A binder for this site on an anti-sigma factor antagonist from Streptosporangiales faces a mixed surface. It is mostly helical, with hydrophobic side chains such as isoleucine, valine and leucine lying among arginines, a glutamine and exposed backbone. The chemical problem is to cover the greasy parts while satisfying the polar groups around them.

Target sequence: MVVAPEGELDAVTSPGLADVLDRLLAADPPCRGIVIDLSRVGFCDSRCIGVLVSAYRQARDQGVGLAVAAPQRSVLRLFVIAGIDQVMRIEQDTGHAVETVLA

Starting nanobody: QVQLVESGGGLVQAGGSLRLSCAASGSTFSIISMGWYRQAPGKERELVAAINLGDGSTYYADSVKGRFTISRDNAKNTVYLQMNSLKPEDTAVYYCAAFDLGDLQFYWGQGTQVTVSS

The two are predicted to dock like this:
Amino acid sequence: MVVAPEGELDAVTSPGLADVLDRLLAADPPCRGIVIDLSRVGFCDSRCIGVLVSAYRQARDQGVGLAVAAPQRSVLRLFVIAGIDQVMRIEQDTGHAVETVLA
Amino acid sequence: QVQLVESGGGLVQAGGSLRLSCAASGSTFSIISMGWYRQAPGKERELVAAINLGDGSTYYADSVKGRFTISRDNAKNTVYLQMNSLKPEDTAVYYCAAFDLGDLQFYWGQGTQVTVSS
């Protein structure tokens, strides 16, 4: 499953992403993999990071693959500084990310 | 498992400086990053500055670049926020945060008030 939010992921818009991810992770039968495509996201703050980390934890606990794909350069730099790249897969290409989470 | 204690907040006139401190204690060996967030009345908490404890790289919000500096004291598990050229818009509660790779949790301090008067 590919989730592709747009615009800015801030305190106002991050709850929407969290709701989608919660629904996917609660599904019966569950998704085999989730890709979060950030190619259209220009801004991601601490709320956005928290949503991604929470989704990663839930996916890991359920054996669901999860990856982040195509973050813009500024977002990627923040992820590396915060240490998010040591937590979850970050792929430059969404198609490759899909293959990775389904493996 | 991790406790964060902030200090150094207070009242200062515009153009002044403050230095915030955040001491981490408990099971700190897996902390990979620390940062400072702020929350003004009626607004959401926003990231001000962050530092990666592995390689020392830093991030600053555009609104504070050139005025604020985040740094660390490796020996004491302490990070600092030096705030220069303060503006009334910097008025907020400032929170220290840490990200722990061991349990994949963000830890937060109780916050310290910074008030900048004109």
């Amino acid at each position: 499953m590919v989730v592709a939010p747009e615009g800015e992921l801030d305190a106002v818009t991050s709850p929407g992403l969290a709701d989608v991810l919660d629904r996917l992770l609660a599904a019966d039968p569950p998704c085999r993999g989730i890709v979060i495509d950030l190619s259209r996201v220009g801004f991601c703050d601490s709320r956005c990071i928290g949503v991604l980390v929470s989704a990663y934890r839930q996916a890991r606990d359920q054996g669901v693959g999860l990856a982040v794909a195509a973050p813009q350069r500024s977002v990627l730099r923040l992820f590396v500084i915060a240490g998010i790249d040591q937590v979850m897969r970050i792929e430059q290409d969404t198609g490759h990310a899909v293959e990775t989470v389904l493996a | 498992q991790v406790q964060l204690v902030e200090s150094g907040g207070g009242l200062v006139q515009a153009g002044g400086s403050l230095r915030l401190s955040c001491a981490a204690s408990g099971s700190t060996f897996s902390i990979i990053s620390m940062g400072w967030y702020r929350q003004a009345p009626g607004k959401e908490r926003e990231l001000v500055a962050a530092i990666n404890l592995g390689d020392g790289s830093t991030y600053y919000a555009d609104s504070v670049k050139g005025r604020f500096t985040i740094s660390r004291d490796n020996a004491k598990n302490t990070v600092y926020l030096q705030m220069n050229s303060l503006k009334p818009e910097d008025t907020a509660v400032y929170y220290c945060a840490a990200f722990d790779l061991g349990d994949l949790q963000f830890y937060w301090g109780q916050g310290t008030q910074v008030t900048v008067s004109s």

The structures and effects on binding described here are a model's predictions, presumably reasonable, and none has been measured. Numbering is sequential along each chain, with no antibody scheme. Every substitution is in the binder, and each step modifies the running best, initially the starting nanobody.

Step 1 combines S33N and F99S. Ser33 in CDR1 hydrogen-bonds to the backbone of target Ala82, and Phe99 in CDR3 rests on target Val53, Ile84 and Val87. The pair is flagged as probably far looser than the running best, with no reliable binding pose. Stripping a ring from a hydrophobic patch is a plausible cause, though Asn33 may contribute.

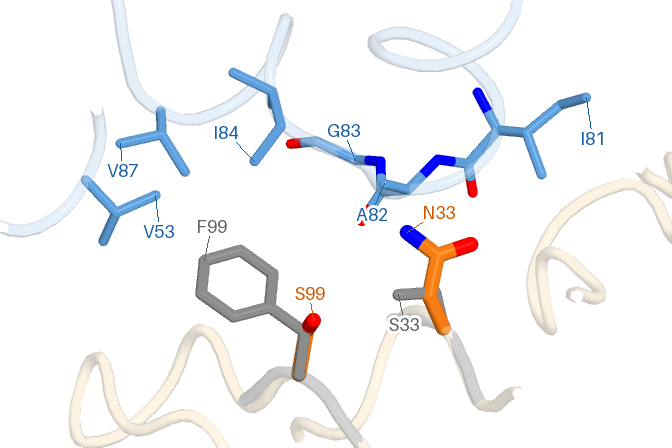
S33N and F99S overlaid on the earlier pose near target Val53, Ala82, Ile84 and Val87, with old side chains gray, new ones orange and target residues blue. Here and below, any dashes link polar atoms that lie close in one sampled model; the description keeps to bonds found in a majority of the models.

Step 2 makes N52H and L104G. Asn52 in CDR2 hydrogen-bonds to the backbone of target Val80 and Ile81, while Leu104 in CDR3 lies against target Tyr56, Arg57 and Val87. Compared with the running best, this binder shows a large loss of predicted affinity, and its placement is uncertain. Histidine may not reproduce the amide's bonds, or glycine may leave the loop too flexible.

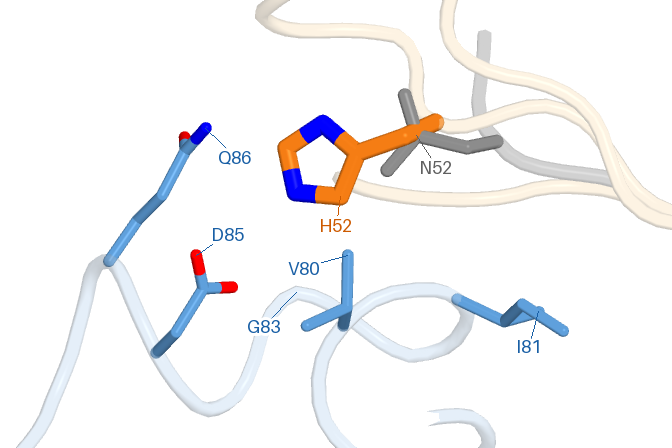
N52H beside target Val80, Ile81 and Gly83.

Step 3 pairs I32S with F106H. Ile32 in CDR1 touches target Gly83 and Gln86, and Phe106 in CDR3 covers target Ile49. With both in place, the target is predicted to be engaged far worse than by the running best. No convincing complex emerges, perhaps because two nonpolar contacts turn polar at once.

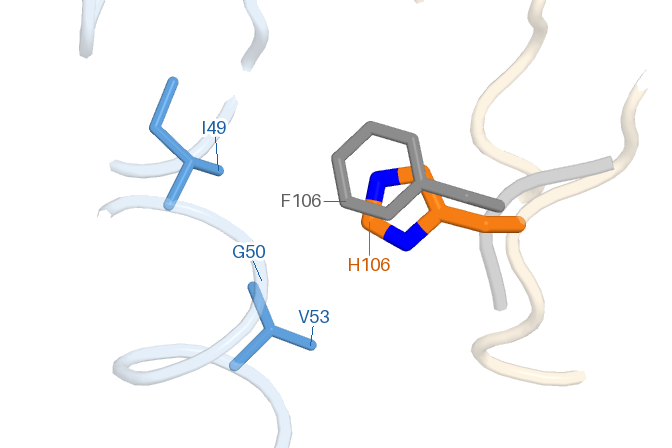
F106H overlaid on the earlier pose near target Ile49 and Val53.

Step 4 tries I32L alone, changing the side chain against target Gly83 and Gln86. It is probably much looser than the running best, and the model cannot dock it with confidence. Since leucine is an isomer of isoleucine, shape seems to matter here, possibly the branch at the beta carbon.

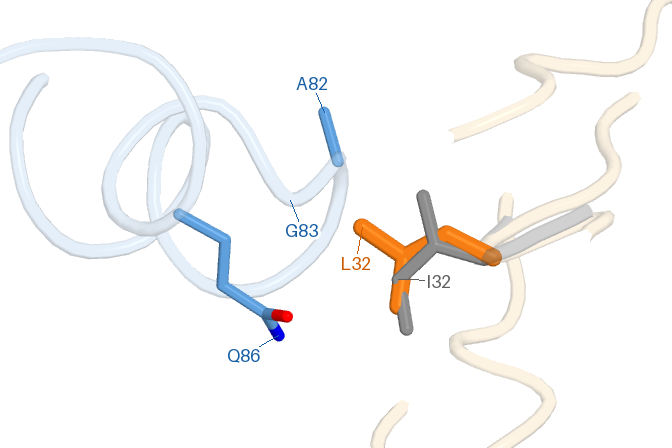
I32L beside target Ala82, Gly83 and Gln86.

Step 5 is L104A, shortening the leucine that meets target Tyr56, Arg57 and Val87. Relative to the running best, it shows a gain in predicted affinity and is carried forward. Ala104 keeps all those partners and adds a backbone hydrogen bond to Arg57, while binder Phe99 now reaches target Gly83. A methyl group may let CDR3 settle more comfortably.

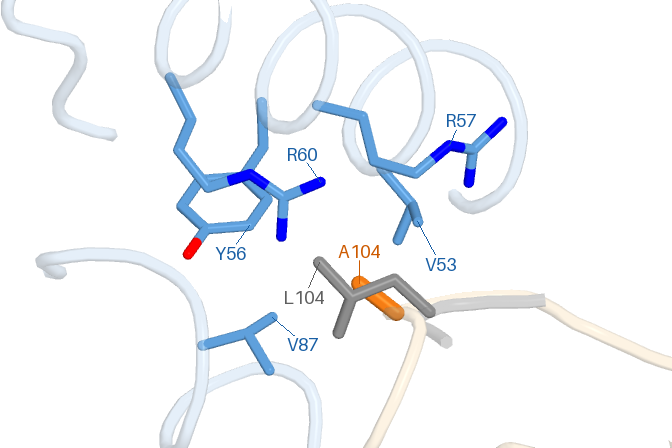
L104A among target Tyr56, Arg57 and Val87.

Step 6 introduces L101K and G102R in CDR3. Leu101 leans on target Gln86, and Gly102 has no lasting contact. The target is modelled as better engaged than by the running best, so both are kept. Lys101 hydrogen-bonds to Gln86, while Arg102 finds no stable partner. A polar side chain plausibly suits the glutamine, but the credit cannot be divided.

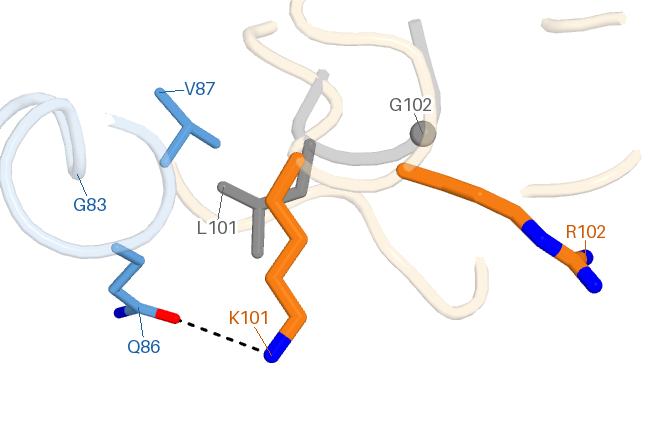
L101K and G102R near target Gly83, Gln86 and Val87.

Step 7 makes T58E and Y59E in CDR2. The backbone of Thr58 hydrogen-bonds to target Arg77, and Tyr59 lies on target Leu78 and Ile81. The pair is probably looser than the running best. Glu58 keeps the backbone bond and Glu59 forms a salt bridge with Arg77, but the Leu78 contact goes, as does binder Lys101's bond to target Gln86. The charge pair may not repay the lost aromatic cover.

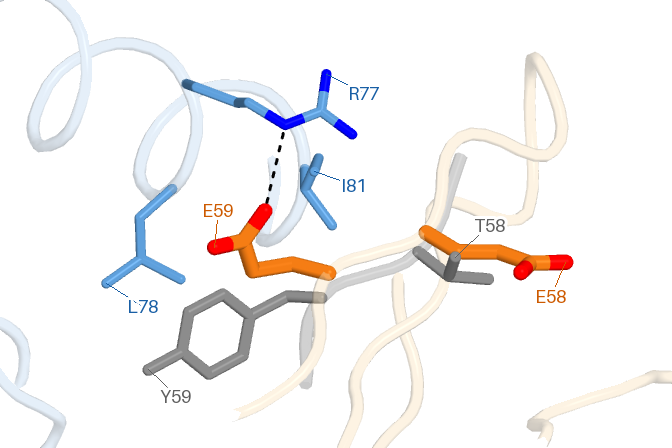
T58E and Y59E near target Arg77, Leu78 and Ile81.

Step 8 combines T58S, at the backbone contact with target Arg77, and D103E, where a CDR3 aspartate only grazes target Arg57 and Arg60. Predicted affinity is about level with the running best. Ser58 retains the bond and Glu103 stays marginal, so these conservative changes seem to alter little that matters.

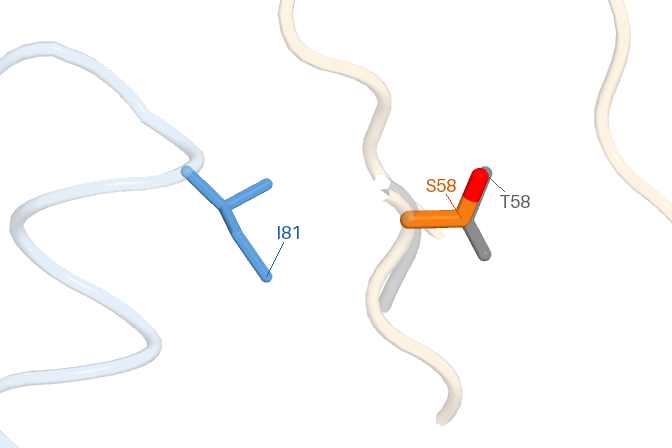
T58S near target Ile81.

Step 9 makes K101L and A104F. Lys101 hydrogen-bonds to target Gln86, and Ala104 sits against target Tyr56 and Arg57. With these in place, modelled engagement is far worse than for the running best, and no dependable pose is found. Leucine at 101 was accommodated earlier, so crowding by Phe104 is the likelier cause.

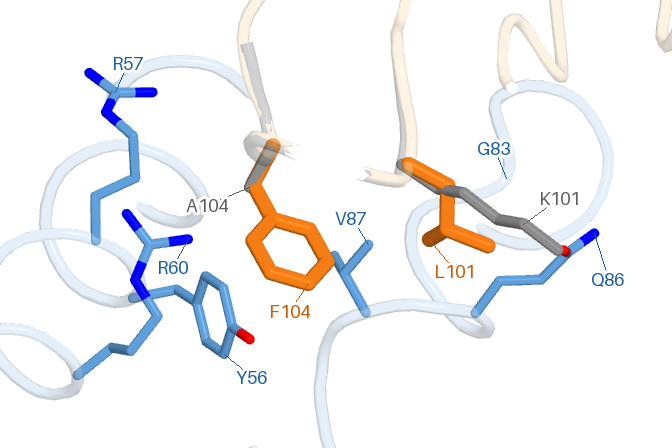
K101L and A104F overlaid on the earlier pose near target Tyr56, Arg57 and Gln86.

Step 10 pairs I32V, beside target Gly83 and Gln86, with Y59W, over target Leu78 and Ile81. The variant is flagged as probably tighter than the running best and replaces it. Both new residues keep their predecessors' partners, although binder Lys101 now touches target Gln86 without a hydrogen bond. Valine preserves beta branching and tryptophan offers a broader hydrophobic face, but either could account for the gain.

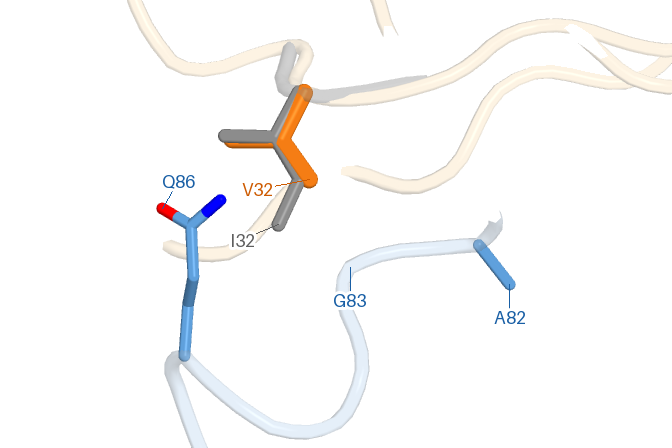
I32V beside target Ala82, Gly83 and Gln86.

Step 11 makes V32Y and A104D. Val32 contacts target Gly83 and Gln86, and Ala104 nestles against target Tyr56, Arg57 and Val87. Against the running best, predicted affinity falls sharply, and the binder has no trustworthy placement. Tyrosine may be too bulky, and a carboxylate may be costly to bury even near an arginine.

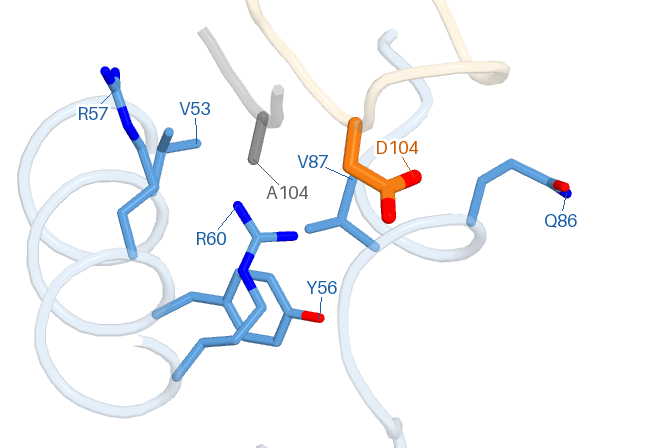
A104D among target Tyr56, Arg57 and Val87.

Step 12 is K101Y, replacing the lysine that rests on target Gln86. The target is predicted to be engaged worse than by the running best. Tyr101 only brushes Gln86 and Val87, and binder Val32 loses target Gly83. A rigid ring seems to fit this edge less well than a flexible chain.

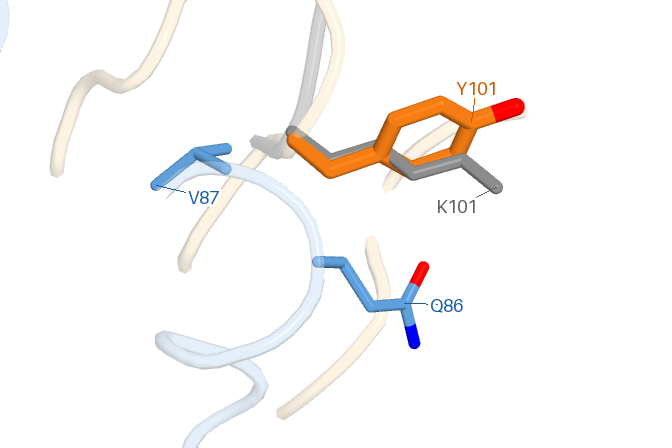
K101Y near target Gln86 and Val87.

Step 13 tries T58S alone, at the residue whose backbone bonds to target Arg77. It is probably indistinguishable from the running best. The bond persists, suggesting that threonine's methyl group adds little.

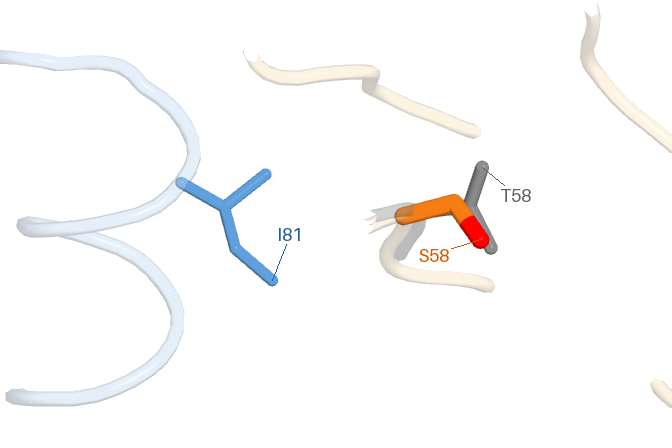
T58S with target Ile81 nearby.

Step 14 combines W59Y and A104F. Trp59 covers target Leu78 and Ile81, and Ala104 meets target Tyr56, Arg57 and Val87. This binder shows a large loss of computed affinity relative to the running best, with no credible pose. Tyr59 was tolerated in earlier designs, so suspicion again falls on the bulk of Phe104.

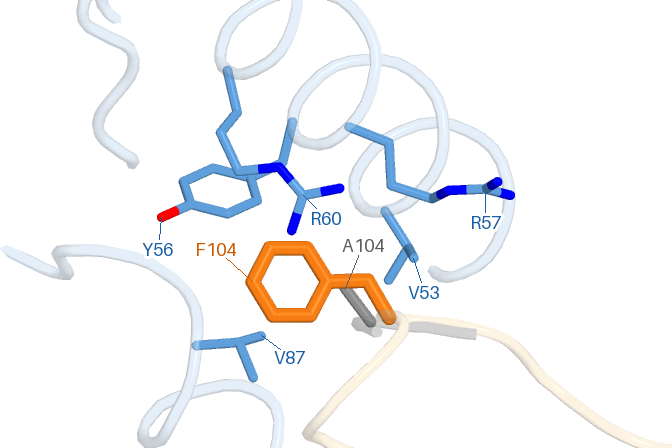
A104F among target Tyr56, Arg57 and Val87.

Step 15 makes S33G and K101R. Ser33 hydrogen-bonds to the backbone of target Ala82, and Lys101 touches target Gln86. Predicted engagement is worse than for the running best. Arg101 still reaches Gln86, but Gly33 loses the bond and hardly meets the target, and binder Asn52 loses its bond to target Ile81. The missing hydroxyl is the likelier cause, though it is not tested alone.

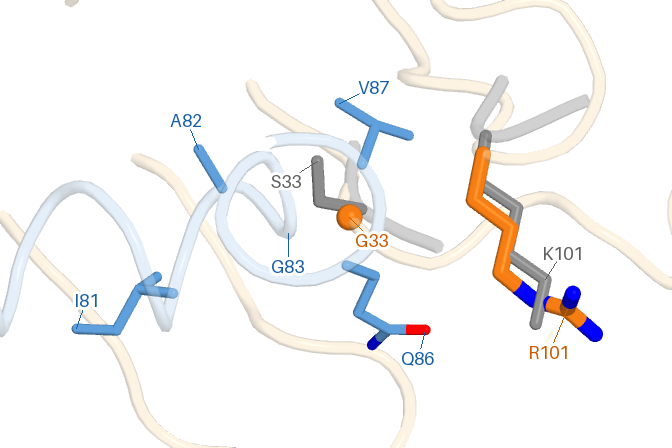
S33G and K101R near target Ile81, Ala82 and Gln86.

Step 16 pairs D103E, on the fringe of target Arg57 and Arg60, with A104L, against target Tyr56, Arg57 and Val87. The pair is probably looser than the running best. Glu103 remains peripheral and Leu104 keeps alanine's contacts, including the backbone bond to Arg57. Binder Lys101 regains its bond to target Gln86, but binder Val32 and Phe99 lose target Gly83, and binder Gln105 loses Arg57. Since D103E appeared harmless earlier, leucine's bulk probably disturbs the surrounding fit.

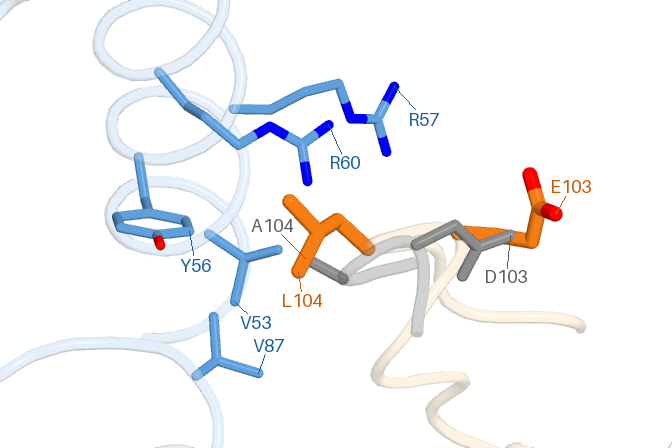
D103E and A104L near target Tyr56, Arg57 and Arg60.

Step 17 makes F99L and F106L. Phe99 spans target Val53, Gly83, Ile84 and Val87, and Phe106 covers target Ile49. Predicted affinity is essentially unchanged from the running best, which stays. Leu99 keeps only Val53 and Val87, and Leu106 leaves Ile49 to skim Val53. New contacts may compensate: binder framework residues Arg45 and Leu47 reach target Ser46, and binder Gln105 hydrogen-bonds to target Arg57.

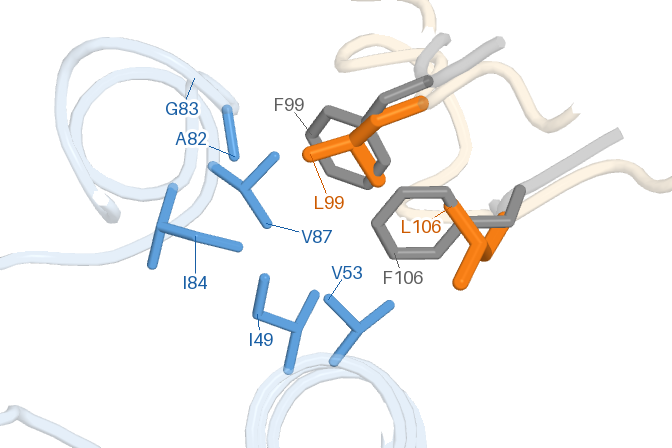
F99L and F106L near target Ile49, Val53, Ile84 and Val87.

Step 18 is T58D, changing the threonine whose backbone bonds to target Arg77. The target is modelled as engaged about as well as by the running best, and the substitution is not kept. Asp58 preserves the bond without adding a salt bridge, consistent with a contact that depends on the main chain.

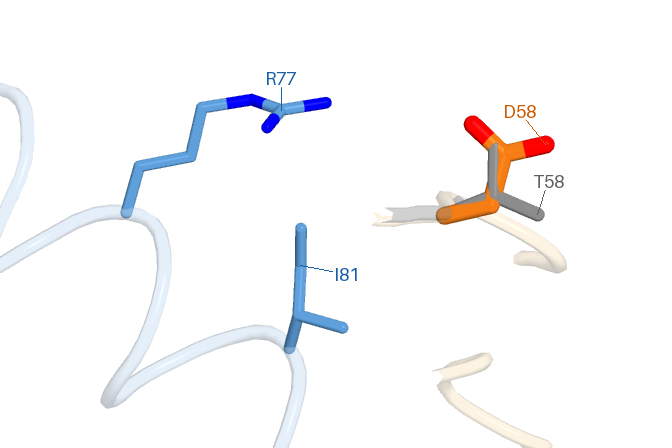
T58D near target Arg77 and Ile81.

The overall best is the design from step 10, carrying I32V, Y59W, L101K, G102R and L104A. It is predicted to bind far better than the starting nanobody, with moderate confidence in the modelled interface.

Final sequence: QVQLVESGGGLVQAGGSLRLSCAASGSTFSIVSMGWYRQAPGKERELVAAINLGDGSTWYADSVKGRFTISRDNAKNTVYLQMNSLKPEDTAVYYCAAFDKRDAQFYWGQGTQVTVSS

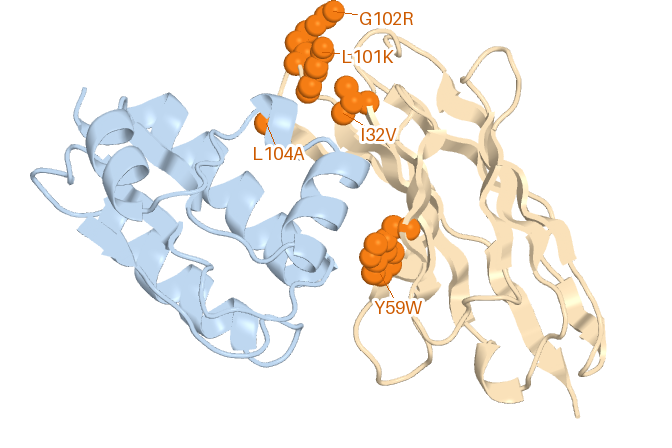
The final complex, with the target pale blue, the binder pale orange and side chains that differ from the start as orange spheres.

For this target, the predictions favor hydrophobic cover supported by hydrogen bonds to its backbone. Binder position 59 suits an aromatic over target Leu78 and Ile81. Positions 99 and 106 suit nonpolar side chains along the target's Ile49, Val53, Ile84 and Val87, with leucines doing about as well as phenylalanines when exchanged together. Binder Ser33 and Asn52 are worth preserving for their bonds to the target backbone from Val80 to Ala82.

Two binder positions appear especially sensitive to shape: 32 favors beta-branched valine or isoleucine against target Gly83 and Gln86, and 104 favors alanine against target Tyr56, Arg57 and Val87. Lysine at 101, introduced with Arg102, suits the edge at target Gln86, while 58 accepts threonine, serine or aspartate. The predictions argue against leucine at 32, bulk at 104 and tyrosine at 101. On the less certain evidence of paired substitutions, they also disfavor polar replacements for the hydrophobic contacts, including acids placed near the target's arginines at 59 and 104.